Client: The target is a bacterial DUF904 domain-containing protein, and the site is mostly helical, with greasy side chains set among acids and bases. How can an antibody Fv cover the nonpolar surface while accommodating all that charge?

The target sequence: MSESLETLANEISSIERRVSDALYDALRAQVRDEDAQNAKELEKRLAKVRRSLMKAESLLRGASDD

The starting Fv: VH: QVQLVQSGAEVKKPGSSVKVSCKASGGTISDHPLSWVRQAPGQGLEWMGWILPSIGLTNYAQKFQGRVIITADESSNTAYMELNSLKSEDTAVYYCAKPPDPSSSGSSSGFGGALSIWGQGTMVTVSS VL: DIVLTQTPLSLPVSLGDQASISCRSSQSLVDSDGYYFLHWYLQKPGQSPKLLIYKASNRFSGVPDRFSGSGSGTDFTLKISRVEAEDLGVYFCSQVGTRLALTFGAGTKLELK

Backbone model:
């Protein structure tokens, strides 16, 4: 991996960790029944974002998507 | 209703790995975190981690961080727990467990994350 | 990390006795950013654990009304008003905390005198 591709992959990984933190919060809100419908909607959106970030990281690190 | 059926007992040598499966029937594993919990002979329950299969999000207990890998295959409705670098103190019964199946409203919130559905357990023995 | 301390570790009873089992958390399960949930399980000999009480005081489906849970904050209690043979086994309290991590108490063995 070139240095610039590795740097981009690490930045994507950092953002993915922040998205995962938000997912944990959305799941916790659902368990507590705190605005659970909105928390479920946020969970669904964040899940899609997380999946895209993981795909992007994989491509930057040179891993096959297969 | 929902039933969790685990793979059979295993005998392993120290330093090896084990992968235990947990297949659901009568409902899906996808919608709520599915936990793995172990119990050494004569000891209490020890939570190892969970996975939310629909997105692959995991959380591992600090004690098992770096040694445990929890995965799921939604198409086969099966979760897996892999424990690496086995030691004799890893001898235990390993359970998968989950909250009740959700209603369309995602109502695991009604049970506060309580584990109502448990697999039958898988004995893993680690010995020379 | 939250530690759940159960007392007693062993509770010898005669059938028909009342039984009381305590679970104390190292931190309040109700604090400024919300609260964590406390649950009770029974594990009979040779069986998987079964959910008895969820969210401190709610009986799970099929659990007899002789079981009751109470408490908040750091102190929680499970009571059995009249112990039956099917109630013998190990009782665990559990909590669901940050990032939905779980913690279990060490267990209380309910056994015949």
């Amino acid at each position: 991996m070139s240095e610039s591709l590795e740097t981009l992959a690490n930045e994507i990984s950092s953002i993915e960790r922040r998205v995962s933190d938000a997912l944990y919060d959305a799941l916790r809100a659902q368990v507590r029944d705190e605005d659970a419908q909105n928390a479920k909607e946020l969970e669904k959106r964040l899940a899609k974002v997380r999946r895209s970030l993981m795909k992007a990281e994989s491509l930057l690190r040179g891993a096959s998507d297969d | 209703q929902v039933q969790l059926v685990q793979s059979g007992a295993e005998v392993k040598k120290p330093g090896s790995s084990v992968k235990v499966s947990c297949k659901a029937s009568g409902g899906t594993i996808s919608d709520h975190p599915l936990s793995w919990v172990r119990q050494a002979p004569g000891q209490g329950l020890e939570w190892m981690g969970w996975i939310l299969p629909s997105i692959g999000l995991t959380n591992y207990a600090q004690k098992f961080q770096g040694r445990v890998i929890i995965t799921a295959d939604e198409s086969s409705n099966t979760a897996y727990m892999e424990l690496n670098s086995l030691k004799s103190e890893d001898t235990a019964v390993y359970y998968c467990a989950k909250p009740p199946d959700p209603s369309s409203s995602g109502s695991s919130s009604g049970f506060g994350g309580a584990l109502s559905i448990w697999g039958q357990g898988t004995m893993v023995t680690v010995s020379s | 990390d939250i530690v759940l301390t159960q007392t007693p570790l062993s509770l010898p009873v005669s059938l028909g006795d009342q039984a009381s089992i305590s679970c104390r958390s190292s931190q309040s399960l109700v604090d400024s950013d919300g609260y964590y949930f406390l649950h009770w399980y029974l594990q009979k000999p040779g069986q998987s654990p079964k959910l008895l009480i969820y969210k401190a005081s709610n009986r799970f489906s099929g659990v007899p009304d002789r079981f009751s849970g109470s408490g908040s904050g750091t102190d929680f209690t499970l009571k059995i008003s009249r112990v039956e043979a099917e109630d013998l086994g190990v009782y665990f309290c559990s909590q669901v905390g940050t990032r939905l991590a779980l913690t279990f108490g060490a267990g209380t063995k309910l056994e015949l005198k």

Consultant: We can judge that one design at a time, comparing each with the reference, the best so far. The structures and binding outcomes here are all computed predictions rather than measurements. Numbering runs sequentially along each chain. Binder residues carry VH or VL, and unlabelled residues are the target's.

At the start, CDR-H2 lies against L23, Y24, L27 and A47, and CDR-L3 meets D21, Y24, L27, R28 and V31. CDR-L1 and CDR-H3 cover the stretch from V31 to D33.

Client: What happens with VH S109V together with VL D33K, G34R and Y36K?

Consultant: The design ranks about level with the reference. In CDR-H3, VH V109 rests on Q30, where serine touched V31 and D33. In CDR-L1, VL K33 gives up a backbone hydrogen bond to R32 and lies against E34, while VL R34 and VL K36 find no steady partner. VL D31 also ends up near the like charge of E34. The added positive charge brings no net benefit, and the start remains the reference.

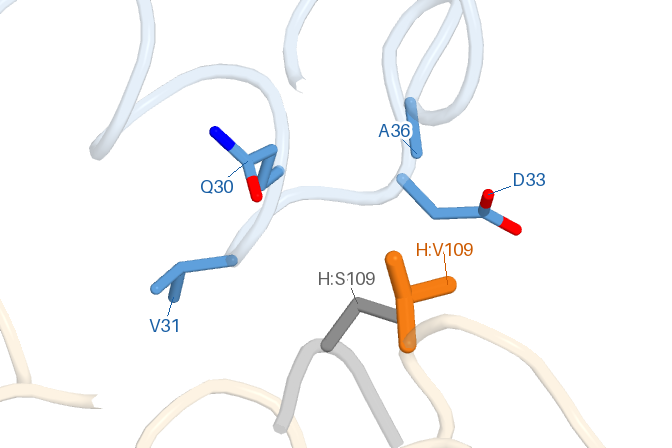
VH S109V is shown near Q30, V31 and D33, with the old side chain gray, the new one orange and target residues blue. Dashes in these pictures mark polar contacts in a single prediction; the discussion ignores those that don't recur across predictions.

Client: How about VL L100F, in CDR-L3?

Consultant: It is predicted to bind much more weakly. The leucine nestles against L27, R28 and V31, whereas the phenylalanine design has no reliable placement on the target. A rigid ring may suit this spot less well than a smaller aliphatic group, though that is an inference.

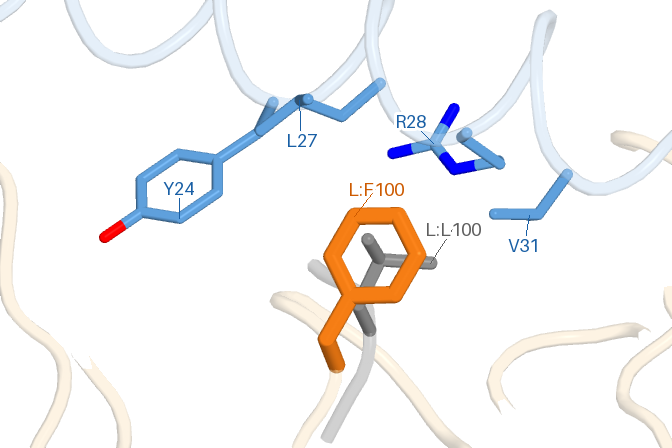
VL L100F is shown with Y24, L27, R28 and V31.

Client: And VH G113T, in CDR-H3?

Consultant: That ranks lower. The glycine only grazes V31, and with threonine the binding arrangement becomes uncertain. Branching next to the backbone might disturb the loop, but the contacts cannot settle it.

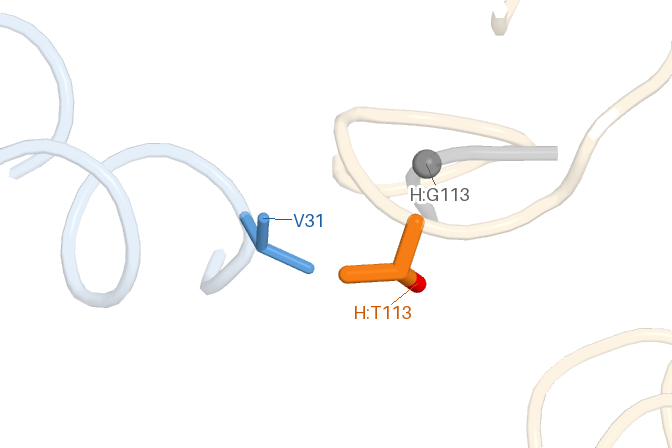
VH G113T is shown beside V31.

Client: What does VL Y36N do?

Consultant: The ranking is essentially unchanged. This CDR-L1 tyrosine has no lasting contact, and asparagine adds a hydrogen bond to R32. However, VH S109 and VL F37 both lose their hold on V31, which may cancel the gain. The mutation is not kept.

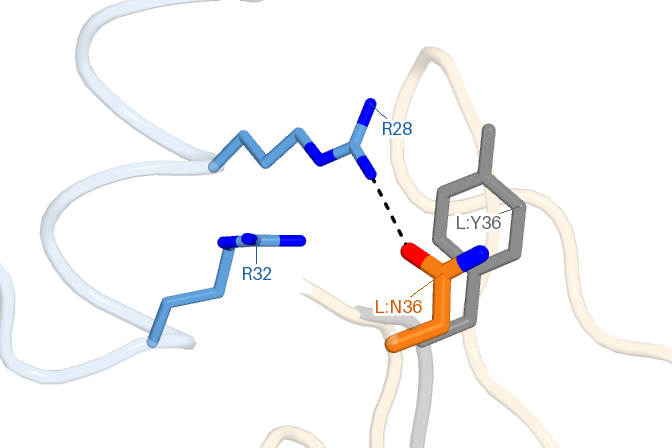
VL Y36N is shown with R28 and R32.

Client: And its neighbor, VL F37Y?

Consultant: This design is predicted to bind more tightly and becomes the reference. Phenylalanine lies against V31 and R32, and tyrosine keeps the V31 contact. Around it, VL D31 gains a salt bridge to R28, VL V96 gains a backbone hydrogen bond to R28, and VL D33 settles against R32. VH S109 loses contact with D33, and VL L100 with V31. The hydroxyl plausibly suits this boundary between greasy and charged surface, helping nearby residues engage the arginines.

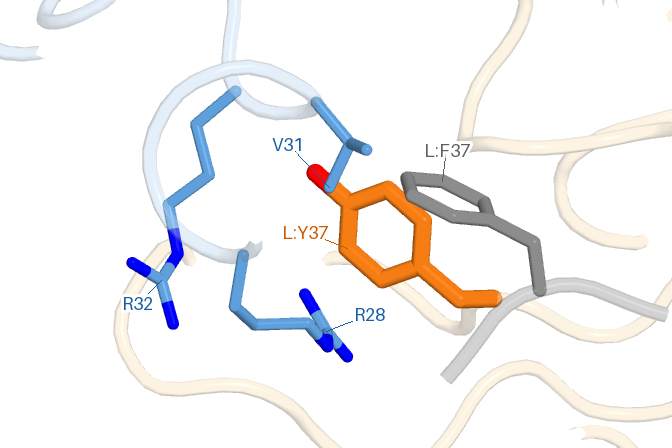
VL F37Y is shown with R28, V31 and R32.

Client: What about VH L52T, in CDR-H2?

Consultant: It is inferior by the score. Threonine still touches L27, as leucine does, and VH D31 even picks up a salt bridge to K40. But VL V96 and VL G97 lose their backbone hydrogen bonds to R28. The shorter side chain may let the Fv shift, at a cost in the other chain.

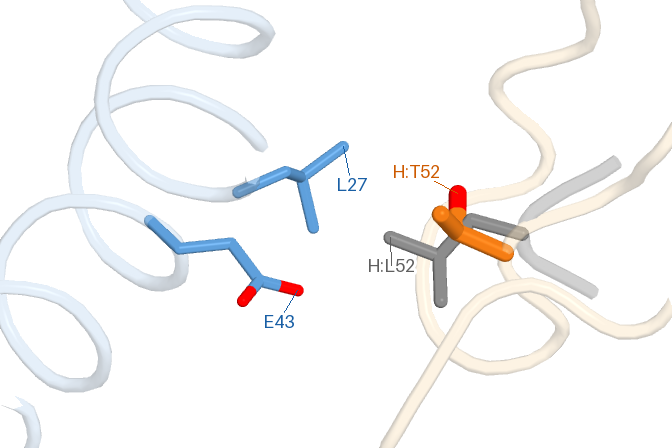
VH L52T is shown with L27 and E43.

Client: How does VL D33E fare?

Consultant: It ranks below the reference. Aspartate sits against R32, while the longer glutamate brings its negative charge close to E34. The salt bridge from VL D31 to R28 and the hydrogen bond from VL S32 to R32 also go. Repulsion is a likely cause: the same charge, carried farther out, meets a different neighbor.

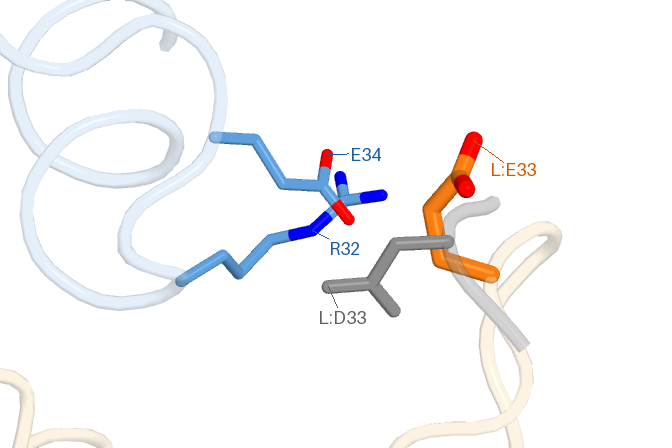
VL D33E is shown with R32 and E34.

Client: And VL D31K, in the same loop?

Consultant: Binding is predicted to be far weaker. The aspartate forms salt bridges with both R28 and R32, and with lysine no dependable pose emerges. Putting a positive charge between two arginines presumably turns attraction into repulsion.

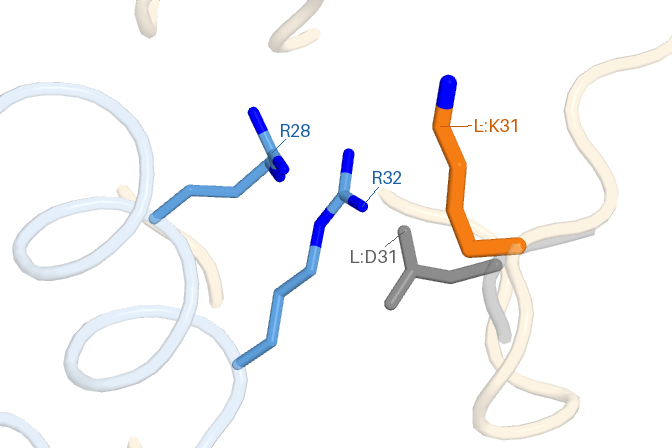
VL D31K is shown with R28 and R32.

Client: What comes of VH L52H?

Consultant: It ranks higher and joins VL F37Y in the reference. Histidine preserves leucine's contact with L27 and adds a hydrogen bond to E43. VH I55 now touches E43 too, and VH D31 makes a backbone hydrogen bond to K40, although VL S32 loses its bond to R32. The position seems to reward a side chain that both covers L27 and reaches the acid. Threonine is polar too, but probably too short.

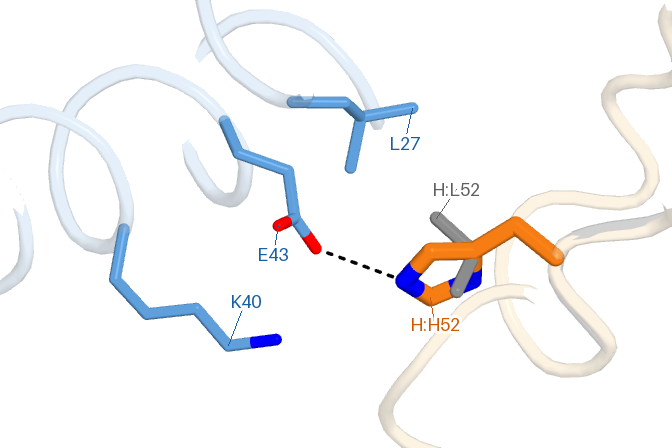
VH L52H is shown with L27, K40 and E43.

Client: What about combining VH G110I and G113N with VL V30E and R99K?

Consultant: The combination is superior by the score, so all four enter the reference. In CDR-H3, VH I110 covers Q30 and V31, where glycine merely brushed D33. VH N113 skims V31 much as glycine does, so glycine is not essential there. VL position 30 stays clear of the target. VL K99 keeps arginine's contact with Y24 but lacks its salt bridge to D21. Elsewhere, VH P33 meets L27 and VH I55 leans on R50. The isoleucine's added nonpolar surface is an appealing explanation, but no single mutation can take the credit.

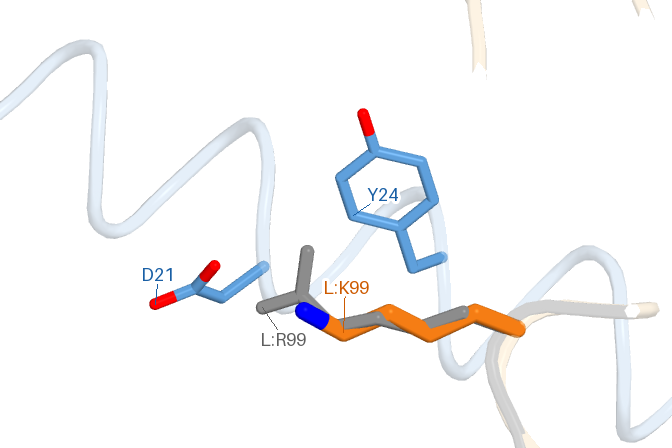
VL R99K is shown with D21 and Y24.

Client: Suppose VH I110S comes with VL T98G, K99R and L100F?

Consultant: That design ranks far lower. VH S110 retains only a glancing contact with V31, and VL position 98 just grazes R28 either way. VL R99 regains the D21 salt bridge, and VL F100 adds Y24 and V31 to leucine's partners, L27 and R28. Yet VH P33 and VH W50 both come off L27, and VL D33 nears E34. The ring may be crowding out the heavy chain, which fits its poor result alone, though the other mutations could contribute.

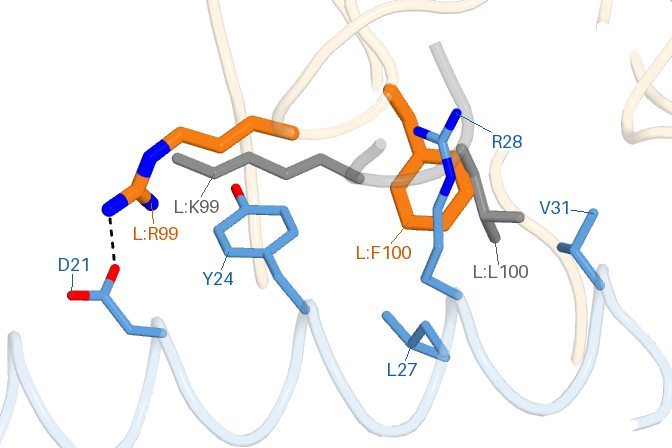
VL L100F and VL K99R are shown with D21, Y24, L27, R28 and V31.

Client: And VH D31T and I110S with VL G34S and L100F?

Consultant: This set is predicted to bind much more weakly. VH T31, in CDR-H1, loses the backbone hydrogen bond to K40, VH S110 leaves Q30 and V31, and VL position 34 stays out of contact. VL F100 touches L27, R28 and V31, but again VH P33 and VH W50 lose L27, and VH H52 loses its bond to E43. Both this set and the previous one pair the ring with removal of the isoleucine, so their shares of the damage cannot be separated.

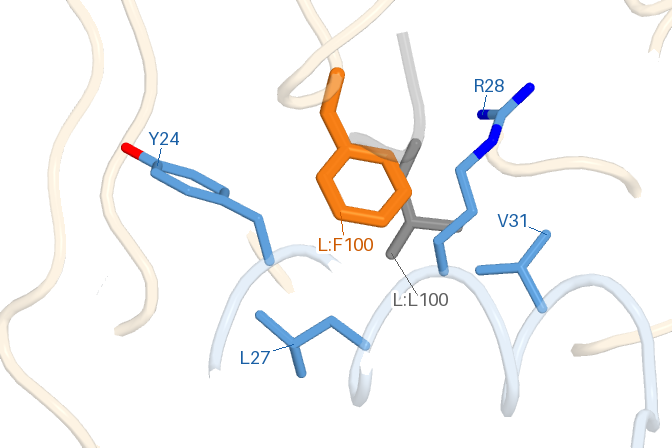
VL L100F is shown with Y24, L27, R28 and V31.

Client: What does VH H52L do in this background?

Consultant: It ranks lower, so histidine stays. Leucine holds on to L27 but cannot hydrogen bond to E43. VH I55 also slips from E43 and R50, and VH P33 from L27. The preference for histidine thus holds in two backgrounds, supporting a role for its polar ring.

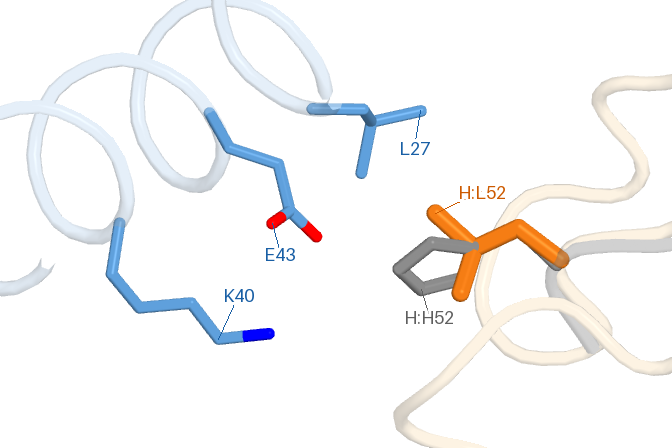
VH H52L is shown with L27, K40 and E43.

Client: How about VH L57Y, also in CDR-H2?

Consultant: It is markedly inferior by the score. Leucine rests on Y24, and tyrosine extends that to S20 and R50. Meanwhile VH W50 loses L27, and VH I55 loses its packing against E43 and R50. The larger ring appears to win its contacts by displacing well-seated neighbors.

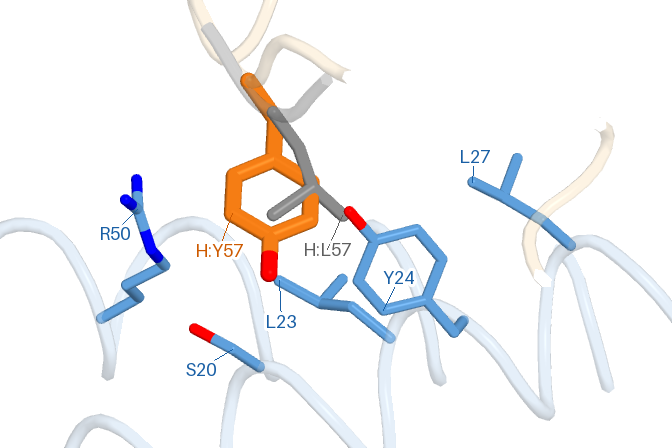
VH L57Y is shown with S20, L23, Y24, L27 and R50.

Client: And VL K99R by itself?

Consultant: Predicted binding is about the same, so lysine stays. Both side chains lie along Y24, and arginine restores the salt bridge to D21. That pairing seems worth little, perhaps because water competes for the charges. It also suggests that lysine did not drive the earlier four-mutation gain.

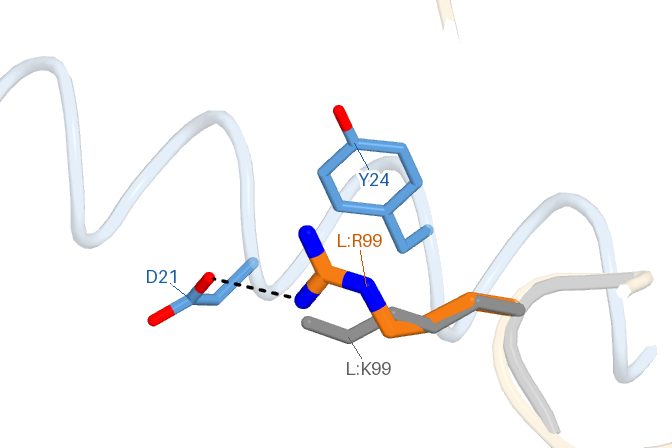
VL K99R is shown with D21 and Y24.

Client: What about VH P33R, S54F and S108A with VL Y37W?

Consultant: The design ranks far below the reference. Beforehand, VH P33 sits on L27, VH S54 skirts R51 and VH S108 has no steady contact. VL Y37 lies against V31 and R32 and hydrogen bonds to the V31 backbone. The variant has no trustworthy pose to compare. Placing a charge by L27 or losing the tyrosine hydroxyl could each hurt, but the cause is unresolved.

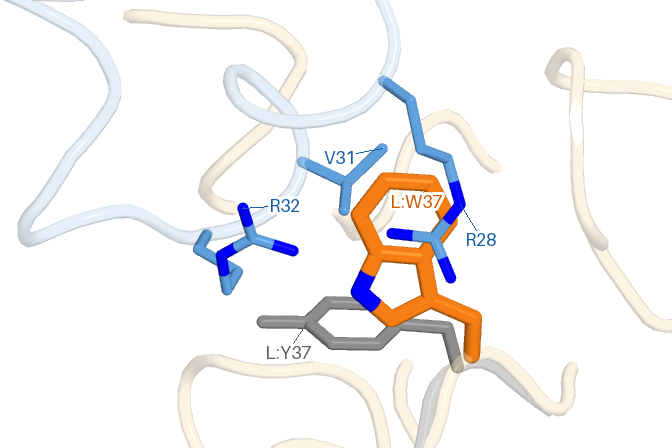
VL Y37W is shown with R28, V31 and R32, with the variant laid onto the earlier design's pose.

Client: Which design is best overall?

Consultant: The one carrying VH L52H, G110I and G113N with VL V30E, F37Y and R99K. It is predicted to bind much more tightly than the start, and its interface is modelled with confidence.

Its sequence: VH: QVQLVQSGAEVKKPGSSVKVSCKASGGTISDHPLSWVRQAPGQGLEWMGWIHPSIGLTNYAQKFQGRVIITADESSNTAYMELNSLKSEDTAVYYCAKPPDPSSSGSSSIFGNALSIWGQGTMVTVSS VL: DIVLTQTPLSLPVSLGDQASISCRSSQSLEDSDGYYYLHWYLQKPGQSPKLLIYKASNRFSGVPDRFSGSGSGTDFTLKISRVEAEDLGVYFCSQVGTKLALTFGAGTKLELK

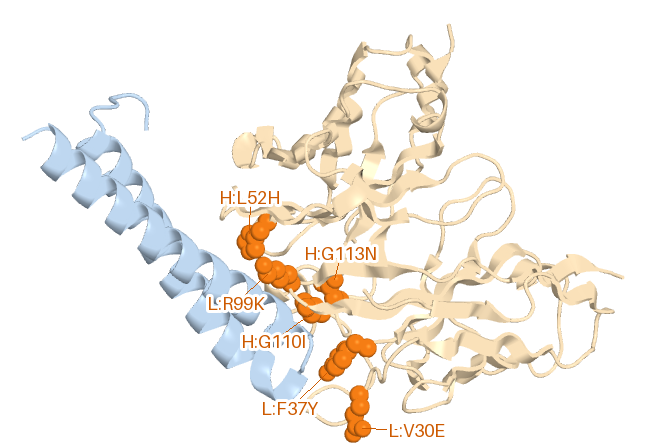
The whole final complex is shown with the target pale blue, the binder pale orange and side chains that differ from the start as orange spheres.

Client: So what does this target want from a binder?

Consultant: The predictions favor snug cover of Y24, L27 and V31, bordered by well-placed polar groups. VH P33, VH W50, VH I55, VH L57 and VL L100 supply much of that cover. VH I110 extends it over Q30 and V31, though its benefit is never isolated.

At the border, they favor histidine at VH 52 to span L27 and E43, tyrosine at VL 37 to cover V31 and bond to its backbone, and aspartate at VL 31 to pair with R28 and R32. The backbone hydrogen bonds from VL V96 and VL G97 to R28 look worth preserving. Either lysine or arginine serves at VL 99.

They disfavor phenylalanine at VL 100, tyrosine at VH 57, threonine at VH 52 or VH 113, lysine at VL 31, and a longer acid at VL 33 that approaches E34. A side chain that gains contacts of its own is a poor trade if it dislodges its neighbors.